# Designing a minibinder for nucleoside diphosphate kinase

The target is nucleoside diphosphate kinase from Oleidesulfovibrio alaskensis.

Target sequence: MAERTFAIIKPDATRRNLEGPILSVIQQNGLRVVAMKKMRLTREQAEGFYHVHKERPFFASLTDFMTSGPIVAMVLEGDNAVARWRELMGATNPENAAEGTIRRQFAEGLEANSVHGSDAAETAAFEMGYFFNAMEITG

Starting binder sequence: QNANGAESLGEKDWEMIALMFMFIKKRYGKKVALDFYKKVEEAMKKYTSADEIMRAAERIFEETMRSN

In silico complex, binder last:
């Protein structure tokens, strides 16, 4: 049974025209892109996405970063897609990211680490539904 | 299985820690930011819940700002 997960190419990567290289790594590593859209988050959309951190001191900084430029939101499908995408992204600190991962190749630092992925199946379900309706997830 | 609290942190928790790091790095330089991050890593070994770790990170951030 194929699993689905949510992914974002973040503004620090889109600013550097890295959408193509990142998609190539995804598609070469057993994940299918079954939904994709480039968008600029509104402040309200970013605040909703990060709602679990609404009371944290850096909430506004996080939403400012994620609205600072376009993102590419995606649904990825594959065997163990949540775990596979997390492994393919690499450790959040690029200095600790394994060779061949997206963050090792492209990230500019802990603070500018190029991609986002869901950390579990239930967060994947929330995040996919936040960005996509069922008609937009086409395979 | 492991009691290491780092596994309790979600991607969005890590993104928040990354921004604290960025703020310190821009204001006080890389060495101070790395010292902050080292203390946060120690908290991940001490606590098992994401909430406790994030509260510890906030306290460490505030102490870092006061000390510099």
């Amino acid at each position: 049974m194929a699993e689905r997960t949510f992914a974002i190419i973040k503004p620090d990567a889109t600013r550097r025209n890295l959408e193509g290289p990142i998609l190539s790594v995804i598609q070469q590593n057993g994940l299918r892109v079954v939904a994709m859209k480039k968008m600029r988050l509104t402040r309200e959309q970013a605040e909703g996405f990060y709602h679990v951190h609404k009371e944290r001191p850096f909430f506004a900084s996080l939403t400012d970063f994620m609205t600072s430029g376009p993102i590419v939101a995606m649904v990825l499908e594959g065997d163990n897609a949540v775990a596979r995408w997390r492994e393919l992204m690499g450790a959040t600190n690029p200095e600790n990211a394994a060779e061949g991962t997206i963050r090792r190749q492209f990230a500019e630092g802990l603070e500018a680490n190029s991609v986002h992925g869901s950390d579990a199946a239930e967060t994947a379900a929330f995040e996919m539904g936040y960005f996509f309706n069922a008609m937009e997830i086409t395979g | 299985q492991n009691a290491n609290g780092a596994e309790s942190l979600g991607e969005k928790d890590w993104e928040m820690i990354a921004l604290m790091f960025m703020f310190i790095k821009k204001r006080y330089g890389k060495k101070v930011a790395l010292d902050f991050y080292k203390k946060v890593e120690e908290a991940m070994k001490k606590y098992t819940s994401a909430d406790e770790i994030m509260r510890a990170a906030e306290r460490i951030f505030e102490e870092t700002m006061r000390s510099n």

All structures and binding effects here are computed predictions, not experimental findings.

## Design 1

What happens if the binder changes E to D at position 11, E to Y at position 15 and M to W at position 20, all in helix 2?

Predicted binding is weaker, so the starting binder remains the current lead. Neither version can be placed reliably on the target, which leaves no contacts to explain the difference.

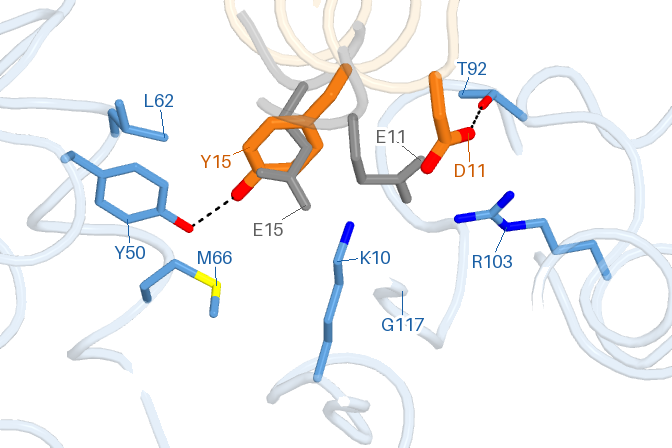
E to D at position 11 and E to Y at position 15 near target Y50, R103 and G117, with old side chains gray, new ones orange and target residues blue. Each close-up shows one of several predicted models, with close polar atoms joined by dashes; a bond that most other predictions lack is treated as absent in the text.

## Design 2

How does helix 2 respond to M to G at position 16 and L to N at position 19?

This pair comes out behind the current lead. Glycine and asparagine generally favor helices less than the residues they replace, but with the binding geometry still uncertain, that is only a possible cause.

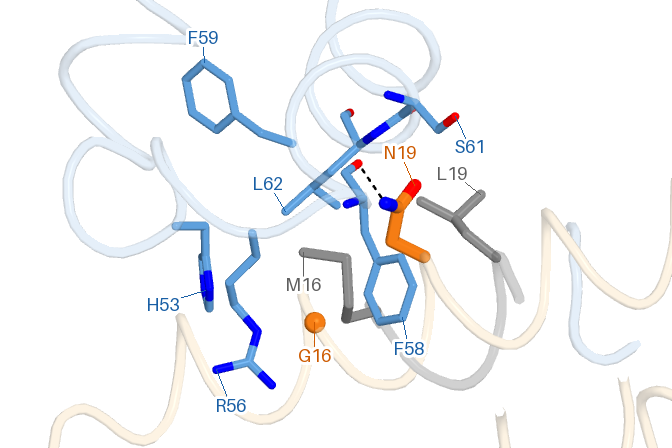
M to G at position 16 and L to N at position 19, with target F58, F59 and L62.

## Design 3

What about E to Q at position 11, together with L to D at position 34 in helix 3?

Predicted binding is stronger, and both changes enter the current lead. The binder now has a well-defined placement, in which its Q11 hydrogen-bonds to the backbone of target G117. Binder D34 makes no lasting contact. A neutral amide may sit more comfortably than an acid near target D119, though neither change is tested alone.

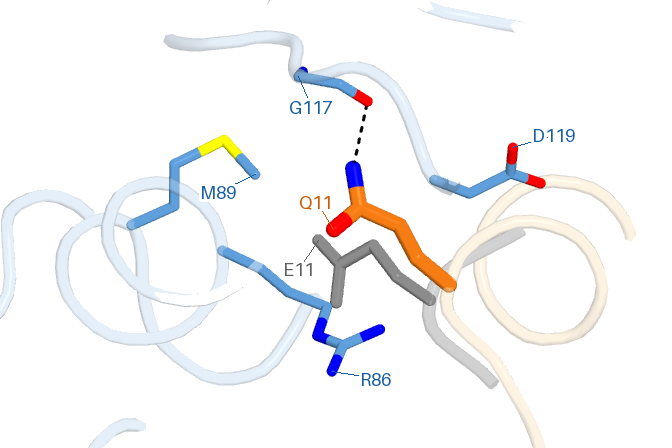
E to Q at position 11 near target R86, G117 and D119, with the old binder laid onto the new pose.

## Design 4

Does K to L at position 12, in helix 2, help or hurt?

It is predicted to impair binding greatly and is dropped. Binder K12 rests against target D119, whereas the leucine version has no reliable placement. The lysine's positive charge probably suits this acidic neighbor in a way a hydrocarbon cannot.

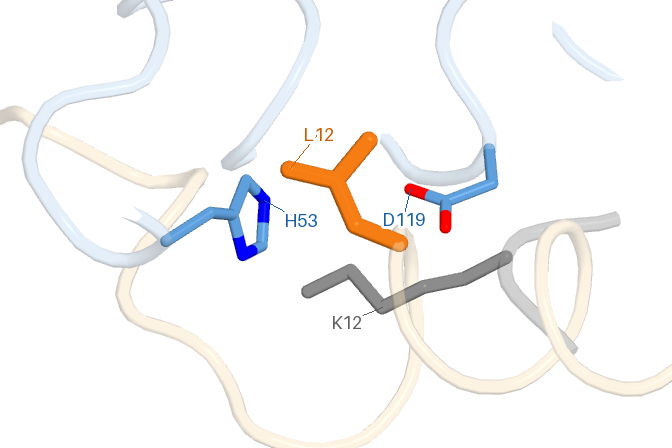
K to L at position 12, with target H53 and D119.

## Design 5

What follows from K to Y at position 12 and K to N at position 26, farther along helix 2?

The design comes out behind the current lead. It gives up the lysine against target D119 and the lysine that forms a salt bridge with target D64, and its placement becomes uncertain. Losing either charge could be responsible.

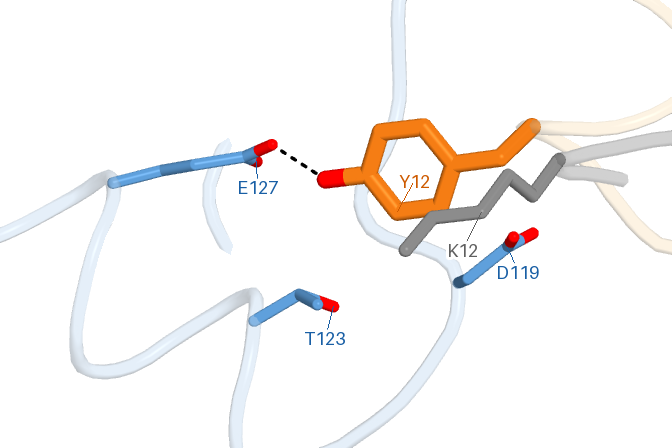
K to Y at position 12, with target D119, T123 and E127.

## Design 6

What does L to G at position 19 do on its own?

It is predicted to improve binding and joins the current lead. Binder L19 lies against target F58 and L62, while G19 only grazes these and target S61. Elsewhere, binder Q11 gains contact with target H116 and binder E15 hydrogen-bonds to target H53, although binder A18 loses its packing against target L110. Removing the side chain may let the helix settle differently, making up for the hydrophobic contact lost.

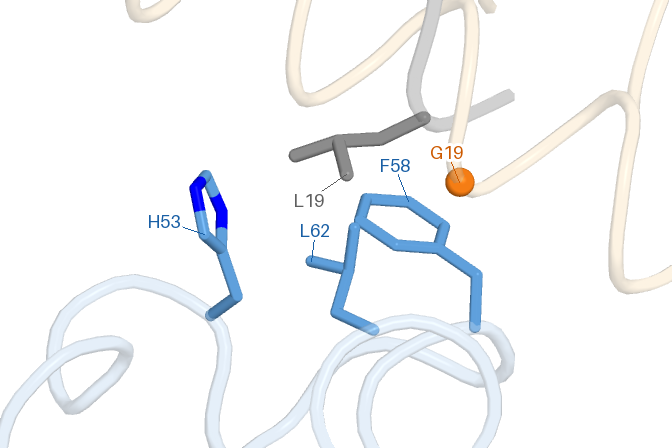
L to G at position 19, with target H53, F58 and L62.

## Design 7

How do Q to D at position 11 and A to L at position 18, both in helix 2, fare?

Predicted binding is much weaker, and neither is kept. Binder D11 still touches target H116, but a backbone hydrogen bond with target D119 gives way to one with G117. Binder L18 presses against target L110, which alanine hardly reaches, while binder M22 loses target L62. The short acid or the larger leucine may shift the helix, so one fuller contact need not mean a better interface.

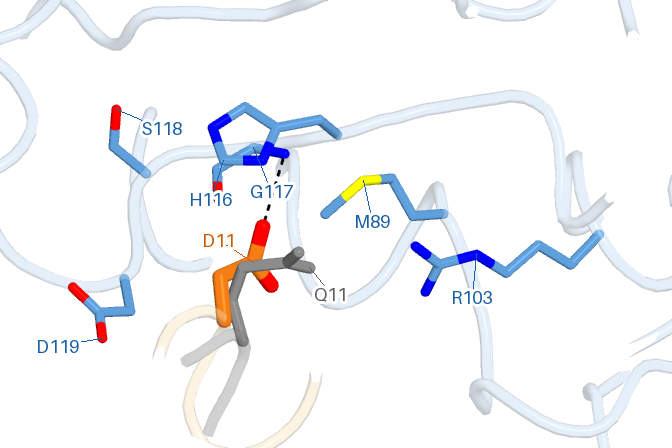
Q to D at position 11, with target H116, G117 and D119.

## Design 8

In helix 4, what is the effect of R to K at position 55 and E to Y at position 62?

The pair comes out ahead and is carried forward. Binder position 55 has no stable contact either way, but Y62 reaches target F58, which the glutamate does not. Aromatic packing is a plausible benefit, though it is not isolated. Helix 2 contacts also rearrange: binder Q11 trades target H116 for M89 and R103, binder K12 hydrogen-bonds to the target's F49 backbone instead of D119, and binder E15 loses its hydrogen bond to target H53.

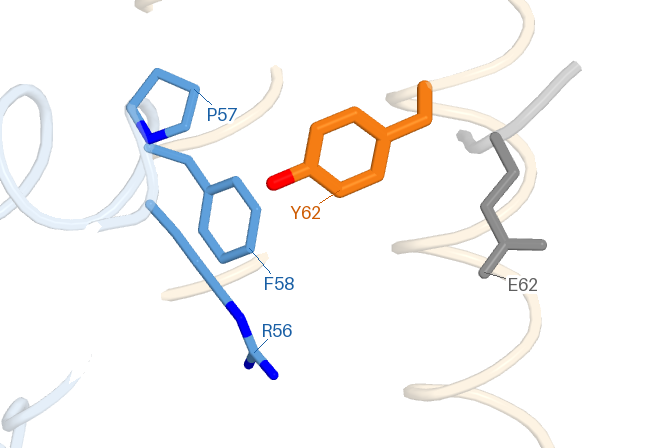
E to Y at position 62, with target R56, P57 and F58.

## Design 9

What if helix 2 takes M to S at position 16, A to I at position 18 and F to H at position 21?

Predicted binding is stronger, making this the current lead. Binder M16 touches target F58, F59 and L62, while serine keeps only F58. Binder I18, like the alanine before it, meets target L110 and E111. Binder H21 retains phenylalanine's contact with target E111, adds a hydrogen bond to it and reaches L110. Elsewhere, binder Q11 returns to target H116, binder K12 moves to target V52, and binder E15 regains its bond to target H53.

A polar ring seems well suited to a patch that combines a leucine with a glutamate, but the three changes share the credit.

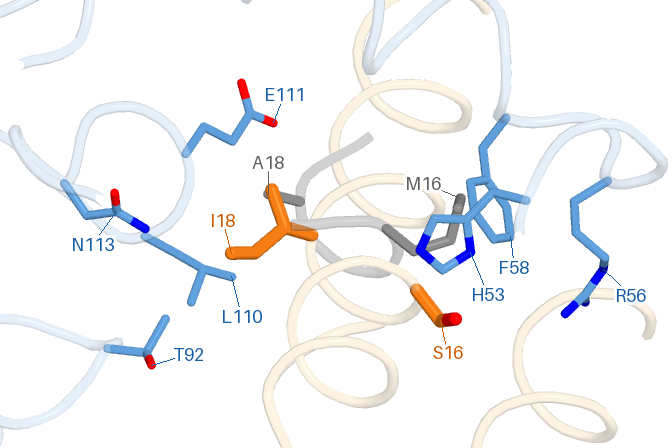
M to S at position 16 and A to I at position 18, with target F58, L110 and E111.

## Design 10

Where do Q to E at position 11 and K to E at position 12 leave the binder?

It falls far behind the current lead in the prediction. Binder Q11 had hydrogen-bonded to target R86 and H116, and binder K12 had rested on target V52, but now no dependable placement emerges. Adjacent acids may be repelled by target D119.

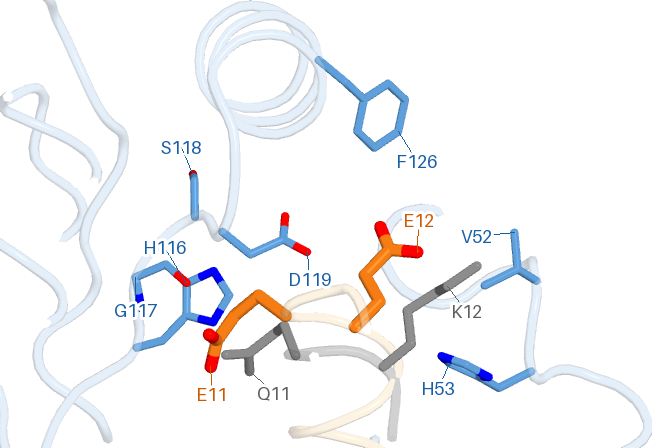
Q to E at position 11 and K to E at position 12, with target V52, H116 and D119.

## Design 11

What comes of S to H at position 16, H to N at position 21 and F to I at position 23, all in helix 2?

Together they are predicted to impair binding severely, and the current lead stands. Binder H16 adds target R56 to its F58 contact. Binder N21 keeps the hydrogen bond to target E111 but no longer packs against it, and binder I23 meets target P57 and F58 as phenylalanine does.

Although some contacts appear elsewhere, binder M22 loses target L62 and binder F61 loses target P57. The rings at binder positions 21 and 23 may support this wider packing, or H16 may crowd it.

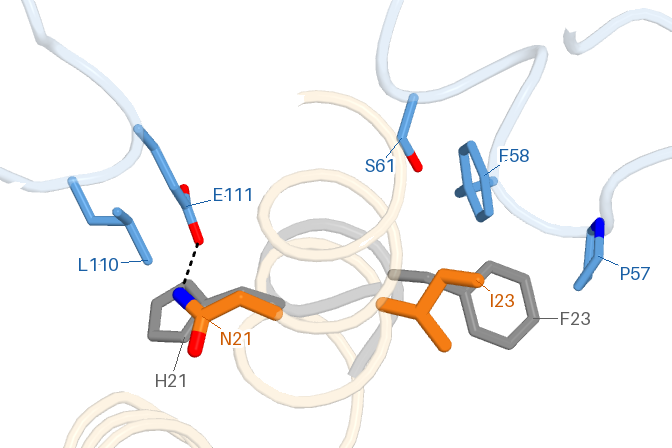
H to N at position 21 and F to I at position 23, with target P57, F58, L110 and E111.

## Design 12

How does the binder take G to M at position 19, F to I at position 23 and, in helix 3, Y to V at position 37?

Predicted binding is far weaker, so all three are discarded. In the current lead, G19 skims target F58, S61 and L62, F23 covers target P57 and F58, and Y37 meets target L110. The new design has no trustworthy placement. Restored bulk at position 19 or the loss of either ring could explain this.

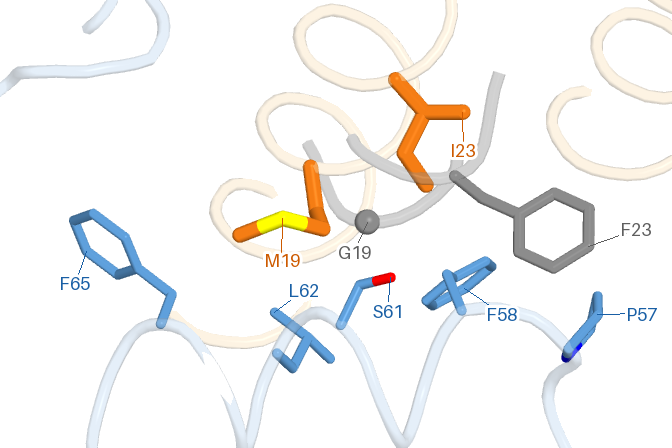
G to M at position 19 and F to I at position 23, with target P57, F58 and L62.

## Design 13

What does I to S at position 18 do alone?

It comes out far behind and is not kept. Isoleucine sits against target L110 and E111, which serine scarcely reaches, and binder M22 again loses target L62. A small polar group appears to be a poor substitute for nonpolar packing here.

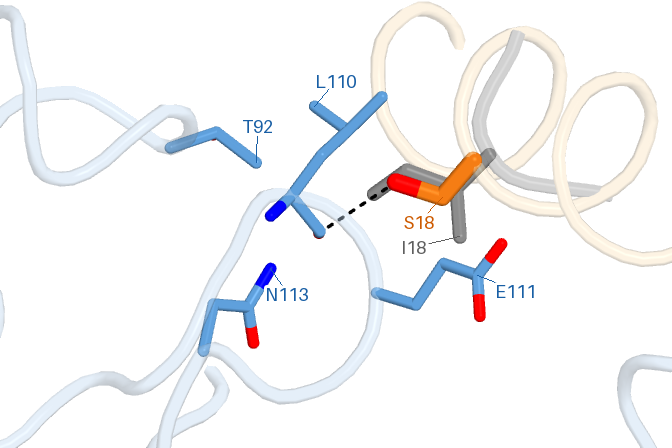
I to S at position 18, with target T92, L110 and E111.

## Design 14

How about E to H at position 58, in helix 4?

Predicted binding is about the same, and the current lead stays. Binder E58 forms a salt bridge with target R56, while histidine only brushes it. The bridge apparently adds little, perhaps because water competes for both charges.

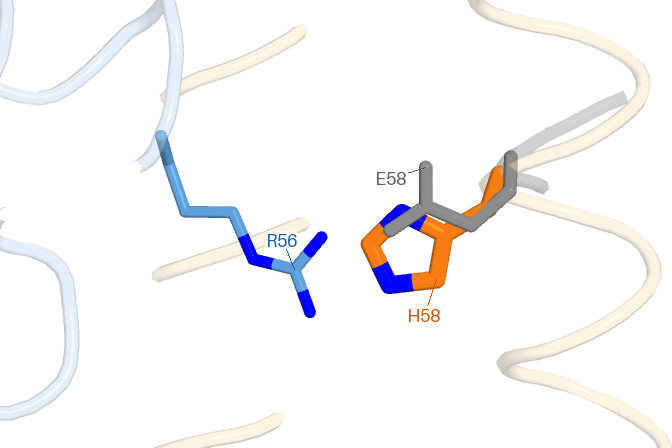
E to H at position 58, with target R56.

## Design 15

What happens when Q to E at position 11 comes with M to R at position 65 in helix 4?

The prediction is roughly level, and neither change is adopted. Binder E11 keeps glutamine's contacts with target H116 and D119 and turns the hydrogen bond with target R86 into a salt bridge. Binder R65 reaches target P57, where methionine has no steady contact. Glutamate is thus tolerated at position 11 in this setting, which points toward the loss of K12 in design 10, although R65 could be masking a cost.

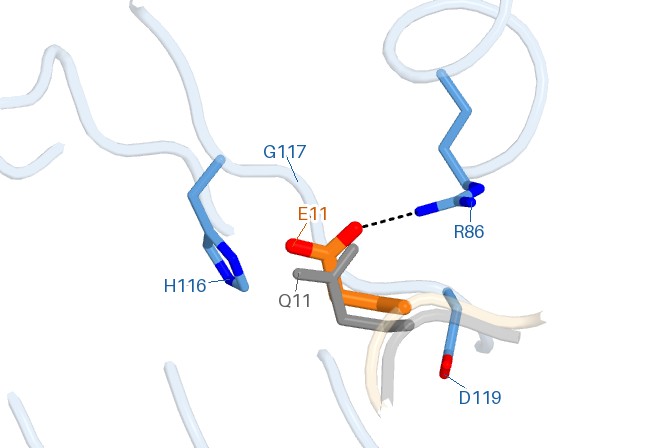
Q to E at position 11, with target R86, H116 and D119.

## Design 16

How does Q to E at position 11 fare alongside S to M at position 16 and, in helix 3, E to Y at position 41?

Predicted binding is weaker than for the current lead. Binder E11 pairs with target R103 in place of glutamine's hydrogen bonds to R86 and H116, and binder M16 reaches target F59 as well as F58. Binder Y41 finds no stable partner, where glutamate grazes target N93 and N96. Meanwhile, binder K12 moves from target V52 to F49 and Y50, and binder E15 loses target H53. This rearrangement may outweigh the extra methionine contact.

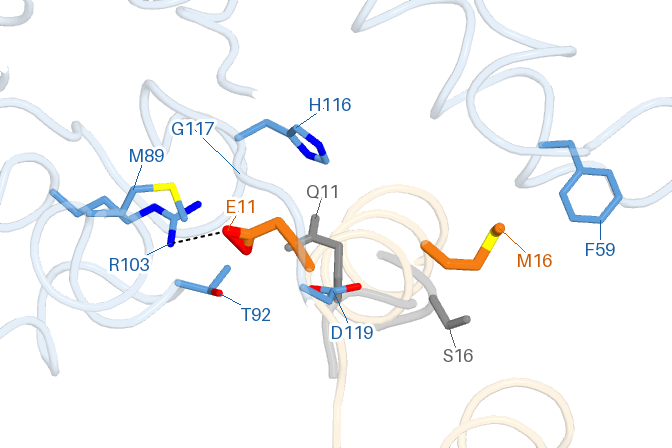
Q to E at position 11 and S to M at position 16, with target F59, R103 and H116.

## What the predictions favor

Design 9 is the best overall, with a confidently modelled interface and far stronger predicted binding than the start.

Final binder sequence: QNANGAESLGQKDWESIIGMHMFIKKRYGKKVADDFYKKVEEAMKKYTSADEIMKAAERIFYETMRSN

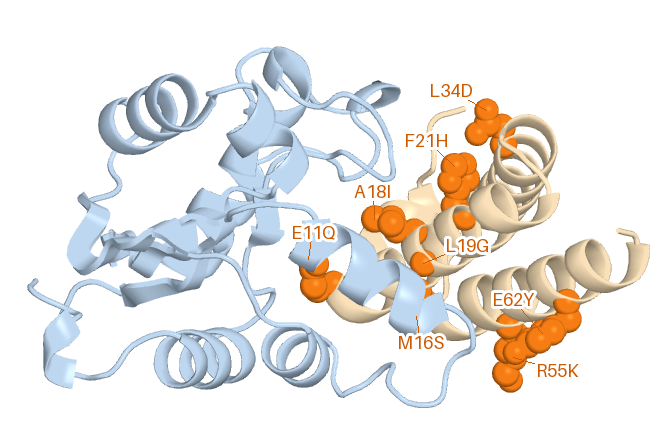
The whole final complex, with the target pale blue, the binder pale orange and side chains that differ from the start as orange spheres.

Binder helix 2 carries most of the modelled interface. At one end, the predictions favor polar side chains: Q11 to hydrogen-bond with target R86 and H116, K12 beside target V52, and E15 against target H53. Glutamate can be tolerated at position 11, but every design replacing K12 falls behind.

Around target L110 and E111, they favor a nonpolar residue such as isoleucine at binder position 18, flanked by W14, Y37, a hydrogen-bonding H21 and a positive K25. Across target P57, F58 and L62, they favor hydrophobic cover from binder M20, M22, F23 and F61, with glycine leaving room at position 19. Binder S16 and Y62 arrive only alongside other changes, and Y62 has no steady contact in the final model, so their value is less certain. The salt bridge from binder E58 seems dispensable.

The predictions argue against removing the lysine at position 12, putting a small polar residue at 18 or restoring bulk at 19, and more tentatively against removing the ring at 23. They also disfavor changes that draw binder M22 away from target L62, even when new contacts form elsewhere.